# Minibinder variants against an HxlR family transcriptional regulator

The target is an HxlR family transcriptional regulator from Actinomycetes.

Target sequence: MGISWEGNAFDPDCPTRVILDRIGDKWTVLIIDILESGPLRFNEIRQAIGGITPKVLTSTLRSLAADGLITREAHAEVPPRVEYRLTDLGRSLREPVSTLRRWAELNASAITDSRERDSGPDESRSRRAPR

Starting binder sequence: SISEEIDEIVEWIMQIAYREIDPNSPDYKELYALYDKIIAEKDPVEKKRLGKEFDKLFNEVMDRGQ

Predicted structure:
Amino acid sequence: MGISWEGNAFDPDCPTRVILDRIGDKWTVLIIDILESGPLRFNEIRQAIGGITPKVLTSTLRSLAADGLITREAHAEVPPRVEYRLTDLGRSLREPVSTLRRWAELNASAITDSRERDSGPDESRSRRAPR
Amino acid sequence: SISEEIDEIVEWIMQIAYREIDPNSPDYKELYALYDKIIAEKDPVEKKRLGKEFDKLFNEVMDRGQ
């Protein structure tokens, strides 16, 4: 019950939830950030982010393109030069994403300290396989 | 369908590989051979298994190119 799906993030079927899942993804945050200055080729993005595998980067770029947040631009050259660029919609996410990134940067040690104090049932430190 | 999704992903990856790897290299030819096998595979379980092999190979090949 409740609110129609038209802009209701608390409805599981609302497209807003898919969008929120995207912007909560750290690779999305980083891609939006590095593309702010202009378009980049695949390996330029990969090297700028660091620690992302080619497969994960591919999947992320494909999702962002499907959501209309980036566009894939092929330029007529030999071999063709393909670049990835923020759309106007993707650029509109820059400020929200930057705010979240700065919050994470400012609060990383507080979060780390909290996790270290909460070392009771240590599923995250154990190398035991989950049951 | 899952089979169509696998096809779309590997085709997208091959477009990246064509631009970022020498198409005449052994690495590209190996990736392309596995891609062909995936496209032709009709059993969704085997197709998914091959897709995981493809992902691993793509990561390895791209790392060697840089």

All structures and binding effects described here are computed predictions, not laboratory measurements.

## Round 1: E20->S

The starting design is the first reference. Its E20, in helix 1, rests against target N43 and hydrogen bonds to it. The model suggests that E20->S leaves affinity for the target far lower than before.

The variant cannot be placed reliably on the target, so its contacts are unknown. Serine is probably too short to reach N43. The reference keeps E20.

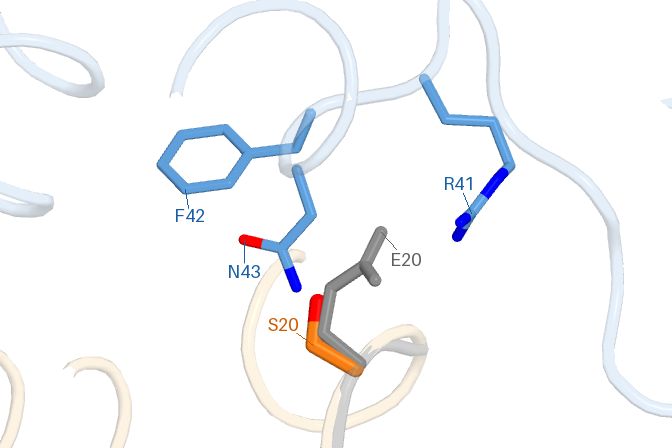
E20->S laid onto the reference's pose near target R41, F42 and N43, with the old side chain gray, the new one orange and target residues blue. Here and below, any dashes link polar atoms that lie close in one sampled model; the discussion ignores those that don't recur across predictions.

## Round 2: I9->Q

Binder I9, in helix 1, lies against target R62. Owing to I9->Q, the complex is predicted to strengthen.

Q9 hydrogen bonds to target S59 and R62, which suggests that this polar patch suits an amide better than a hydrocarbon. Elsewhere, binder W12 gains contact with target Y84 and binder Y18 with target P79, while target K55 loses its contact with binder I13 and its salt bridge to binder D55. This variant becomes the reference.

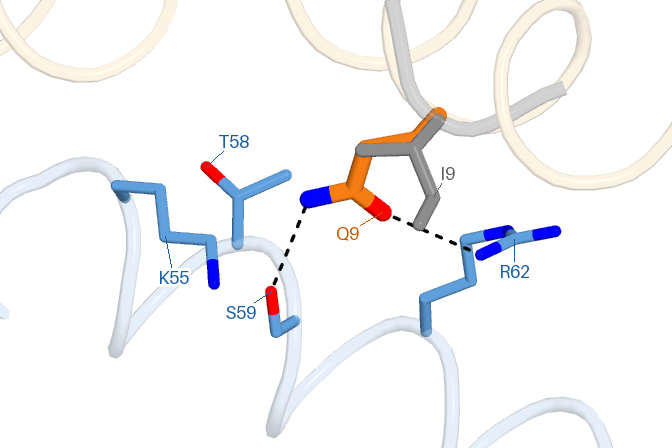
I9->Q beside target K55, T58, S59 and R62.

## Round 3: E5->R

In the reference, E5 of helix 1 only grazes target R62. The E5->R variant is compared with the reference, and its predicted binding is judged worse.

R5 makes similarly marginal contact with R62. The likely cost is electrostatic, since a positive side chain replaces a negative one near a target arginine. E5 stays.

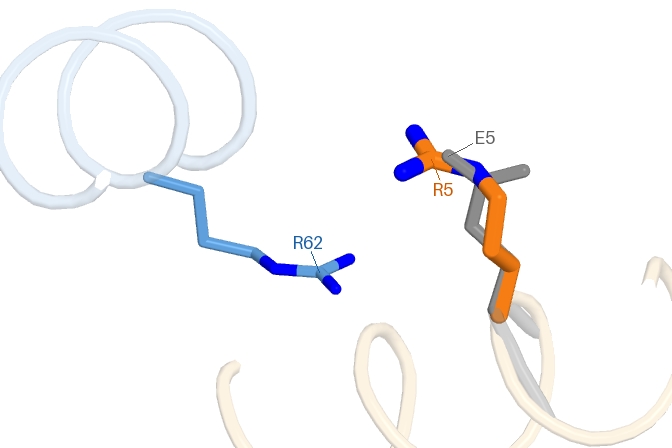
E5->R next to target R62.

## Round 4: Q9->E

Binder Q9 hydrogen bonds to target S59 and R62. When Q9->E is modeled, the stability of the complex is essentially unaffected.

E9 keeps the bond to S59 and forms salt bridges with target K55 and R62. Binder D55 regains its bridge to target K55, and binder Y18 leaves target P79. Charged groups are costly to pull away from water, which may offset the new pairing. Q9 stays.

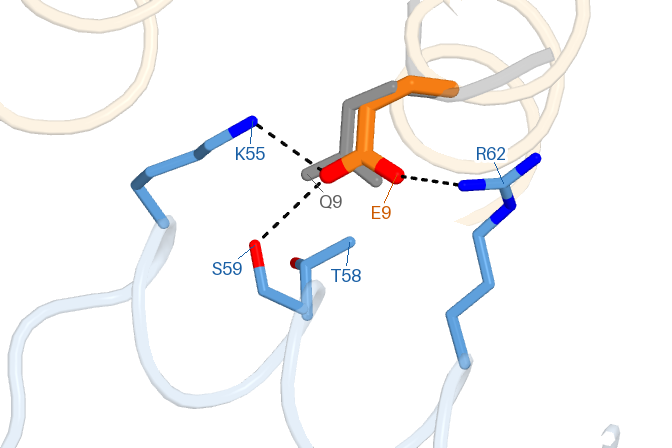
Q9->E among target K55, T58, S59 and R62.

## Round 5: D55->Q

Binder D55, in helix 3, sits against target K55. According to the model, D55->Q leaves affinity much lower than before.

No dependable bound arrangement emerges. Removing a negative charge beside the lysine may contribute, as may lengthening the side chain, but the old contact hardly explains so large a drop. The change is discarded.

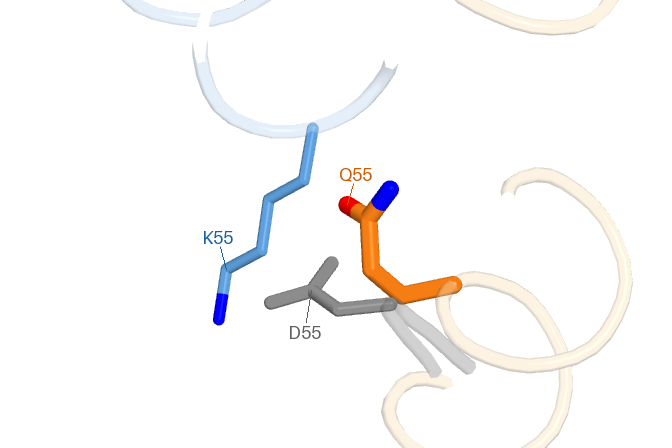
Binder D55->Q beside target K55.

## Round 6: E20->D

Binder E20 now forms a salt bridge with target R41, besides touching and hydrogen bonding to target N43. With E20->D, the modeled complex weakens sharply.

D20 merely brushes target F42 and N43, with neither the bridge nor the hydrogen bond. Aspartate has the same charge but is one methylene shorter, so reach appears to be what matters. E20 stays.

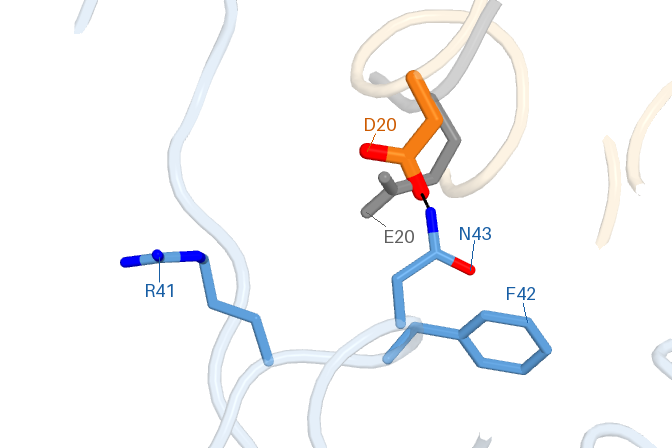
E20->D near target R41, F42 and N43.

## Round 7: D55->M

Methionine replaces binder D55, the helix 3 neighbor of target K55. Set against the reference, the D55->M variant is predicted to bind far worse.

The model finds no convincing placement for this binder. A long nonpolar side chain apparently substitutes for the short acid no better than glutamine does. D55 stays.

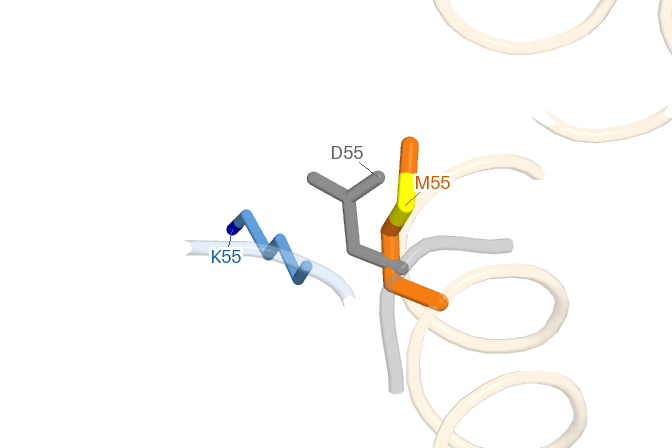
Binder D55->M beside target K55.

## Round 8: I13->A

Binder I13, in helix 1, leans on target T58. When I13->A is modeled, the complex is stabilized.

A13 hardly reaches T58. Binder Q9 now hydrogen bonds to the backbone of target K55 and trades its hydrogen bond with target S59 for close packing, while binder Y18 loses target P79. Removing bulk may let helix 1 settle more comfortably against the target helix. This variant becomes the reference.

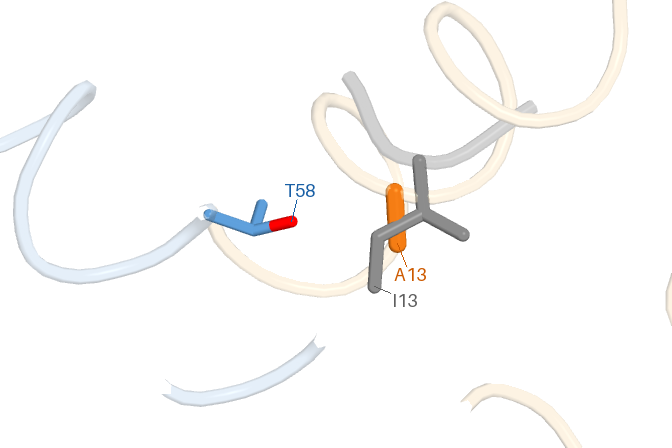
I13->A facing target T58.

## Round 9: R19->S

Binder R19, in helix 1, touches target V82 and sits close to target R72, another positive residue. The model suggests that R19->S leaves affinity higher than before.

S19 still touches V82, hydrogen bonds to the backbone of target P80, and uses its own backbone to bond with target R41. Binder Y18 gains contact with P80, and binder W12 loses target T58. Relief of charge repulsion and a closer fit to the target's loops probably both help. This variant becomes the reference.

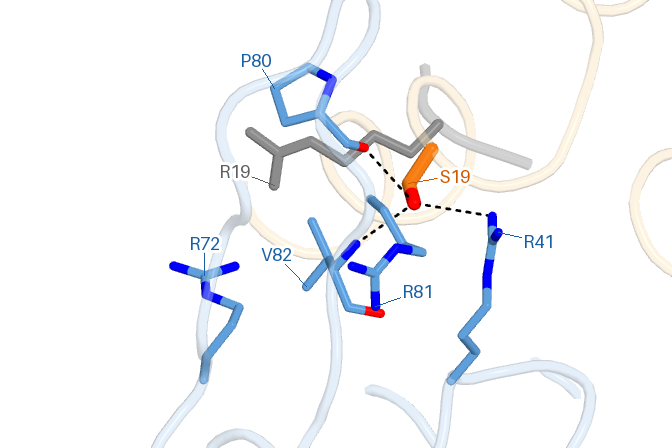
R19->S among target R41, R72, P80, R81 and V82.

## Round 10: W12->V

Binder W12, in helix 1, nestles among target L61, R62, A65, R72 and Y84. Owing to W12->V, the complex is expected to weaken greatly.

V12 only skims target T58 and R62, and binder Q9 loses its contacts with target K55, S59 and R62. Valine presumably cannot cover the surface that the broad indole ring spans, and the neighboring interface loosens too. W12 stays.

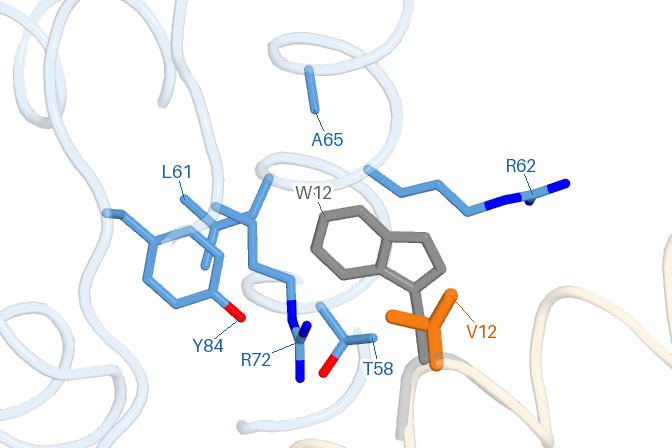
W12->V against target T58, L61, R62, A65, R72 and Y84.

## Round 11: Q9->E

With A13 and S19 in place, binder Q9 touches target S59 and hydrogen bonds to target R62 and the backbone of target K55. The Q9->E variant is assessed against this reference, and its computed binding is about equivalent.

E9 forms salt bridges with target K55 and R62 and lies along R62. Binder D55 also bridges to target K55, while binder E8 stops packing against R62. As in round 4, ion pairs seem worth about as much as the neutral contacts they replace. Q9 stays.

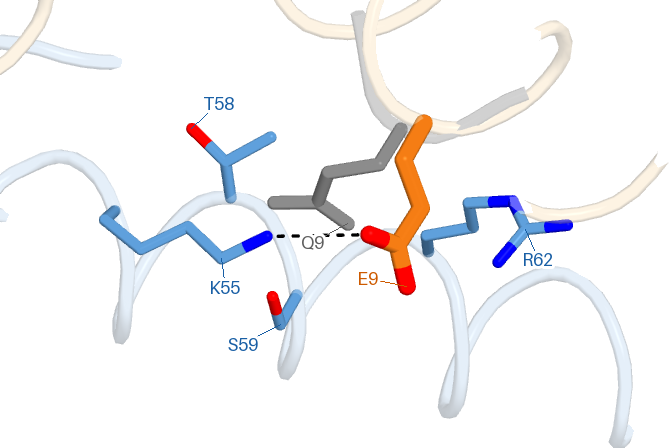
Q9->E with target K55, T58, S59 and R62.

## Round 12: D55->K

Binder D55 still rests against target K55. When D55->K is modeled, the complex is destabilized.

The new lysine stays in contact with target K55. Binder W12, N59 and D63 gain contacts with target T58, K55 and P54, respectively, but binder Q9 loses target K55 and S59, and binder E8 no longer packs against target R62. Repulsion between the lysines is plausible. Charge alone seems insufficient, however, because the neutral replacements show larger predicted losses, albeit against an earlier reference. D55 stays.

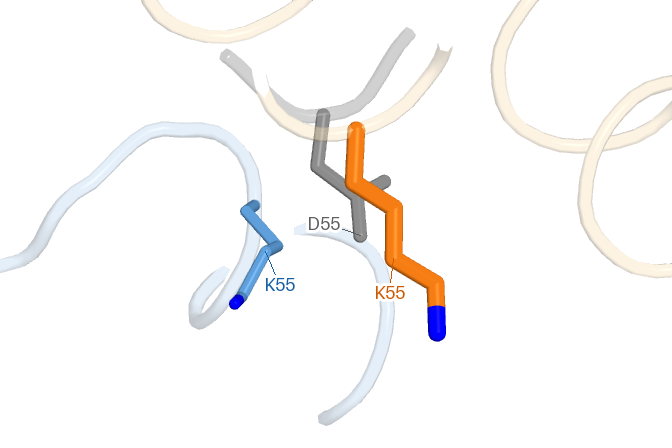
Binder D55->K beside target K55.

## Round 13: Q66->T

Q66, in the loop that ends the binder, hydrogen bonds to target Q47. The model suggests that Q66->T leaves affinity roughly where it was.

T66 loses that bond and has only glancing contact with target N43. A hydrogen bond from a presumably mobile chain end seems to add little. Q66 stays.

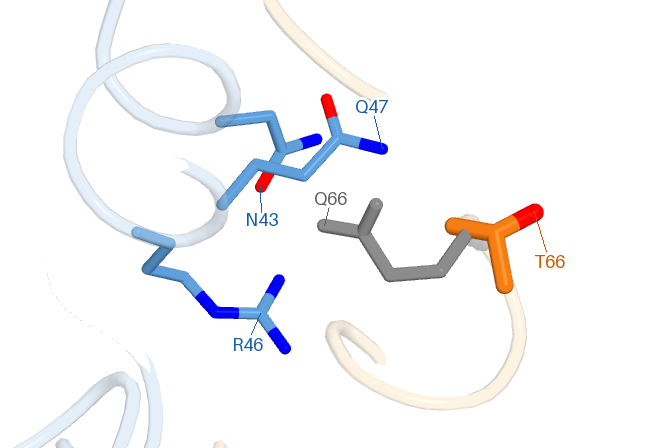
Q66->T near target N43, R46 and Q47.

## Round 14: Y18->L

Binder Y18, in helix 1, lies across target loop residues P79 and P80. After Y18->L, the complex is predicted to hold about as well as before.

L18 keeps only the P80 contact, and binder Q9 loses its bond to the backbone of target K55. Modest nonpolar contact with this loop may suffice, even without an aromatic ring. Y18 stays.

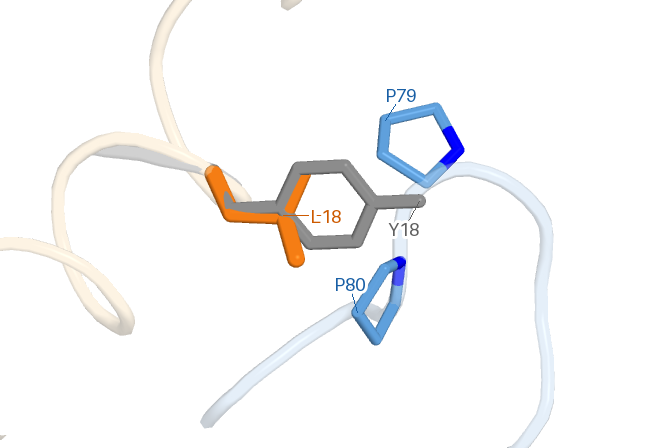
Y18->L against target P79 and P80.

## Round 15: F58->Y

Binder F58, in helix 3, presses against target P54 and K55. Compared with the reference, the F58->Y variant is judged about equal in predicted binding.

Y58 preserves that packing and adds a hydrogen bond to target T58. The shared ring probably does the work, with the new bond only repaying the hydroxyl's lost contact with water. F58 stays.

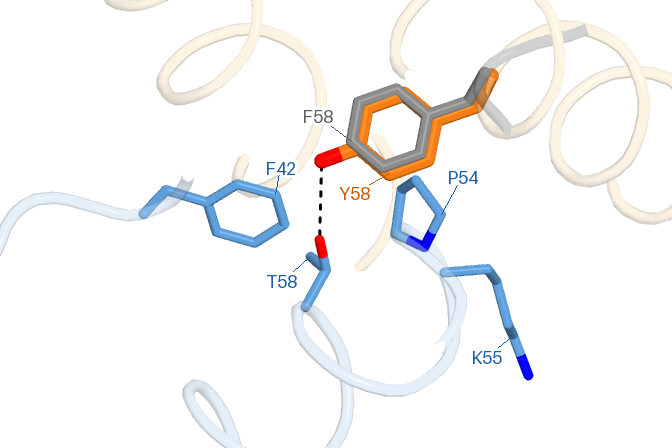
F58->Y among target F42, P54, K55 and T58.

## Round 16: E20->Y

Binder E20 forms a salt bridge with target R41, lies against target F42 and N43, and hydrogen bonds to N43. When E20->Y is modeled, the complex is about as stable as before.

Y20 touches F42 and N43 and bonds to the N43 backbone. The salt bridge disappears, as do binder S19's contacts with target R41 and V82 and binder M62's backbone bond to target R46. Taken with serine and aspartate, tyrosine suggests that reaching this patch matters more than carrying a negative charge. E20 stays.

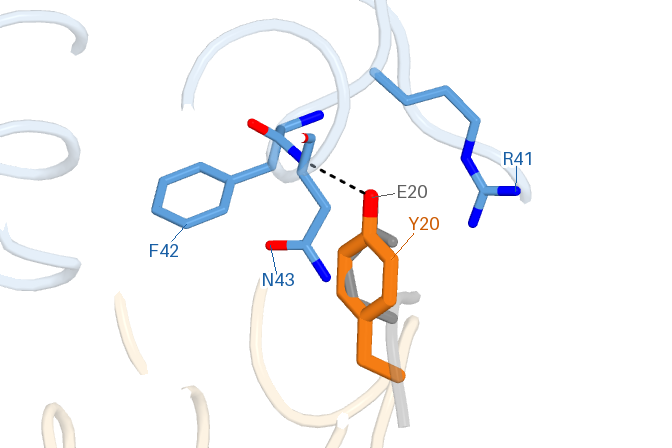
E20->Y beside target R41, F42 and N43.

## The design with I9->Q, I13->A and R19->S

The best design in the series is the round 9 variant, which carries these three changes. It is predicted to bind far better than the starting design, and its interface is modeled with confidence.

Final binder sequence: SISEEIDEQVEWAMQIAYSEIDPNSPDYKELYALYDKIIAEKDPVEKKRLGKEFDKLFNEVMDRGQ

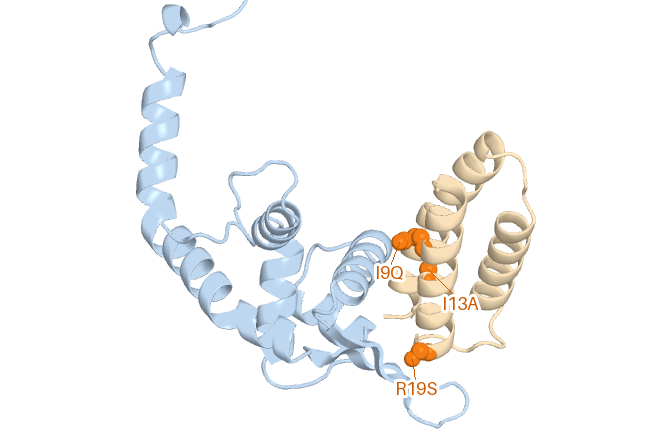
The whole final complex, with the target pale blue, the binder pale orange and the side chains from I9->Q, I13->A and R19->S as orange spheres.

## What the target wants from a binder

Along binder helix 1, the predictions favor a large aromatic residue at position 12, where tryptophan spans target L61, R62, A65, R72 and Y84. Position 20 needs enough length to reach target F42 and N43, which glutamate and tyrosine both supply. Position 9 prefers a polar partner for target R62, either glutamine or glutamate. Small residues are favored at 13 (alanine) and 19 (serine).

On binder helix 3, aspartate at 55 outranks every replacement tried, and position 58 accepts phenylalanine or tyrosine against target P54 and K55. Binder Q15, I16, N59, M62 and D63 also contact the target, as does E8, but none is varied here. Positions 18 and 66 tolerate leucine and threonine, respectively.

The predictions argue against shortening binder W12 or E20, and against positive residues at binder positions 5, 19 and 55, which face target R62, R72 and K55. They also show that an extra salt bridge or hydrogen bond does not by itself raise expected affinity.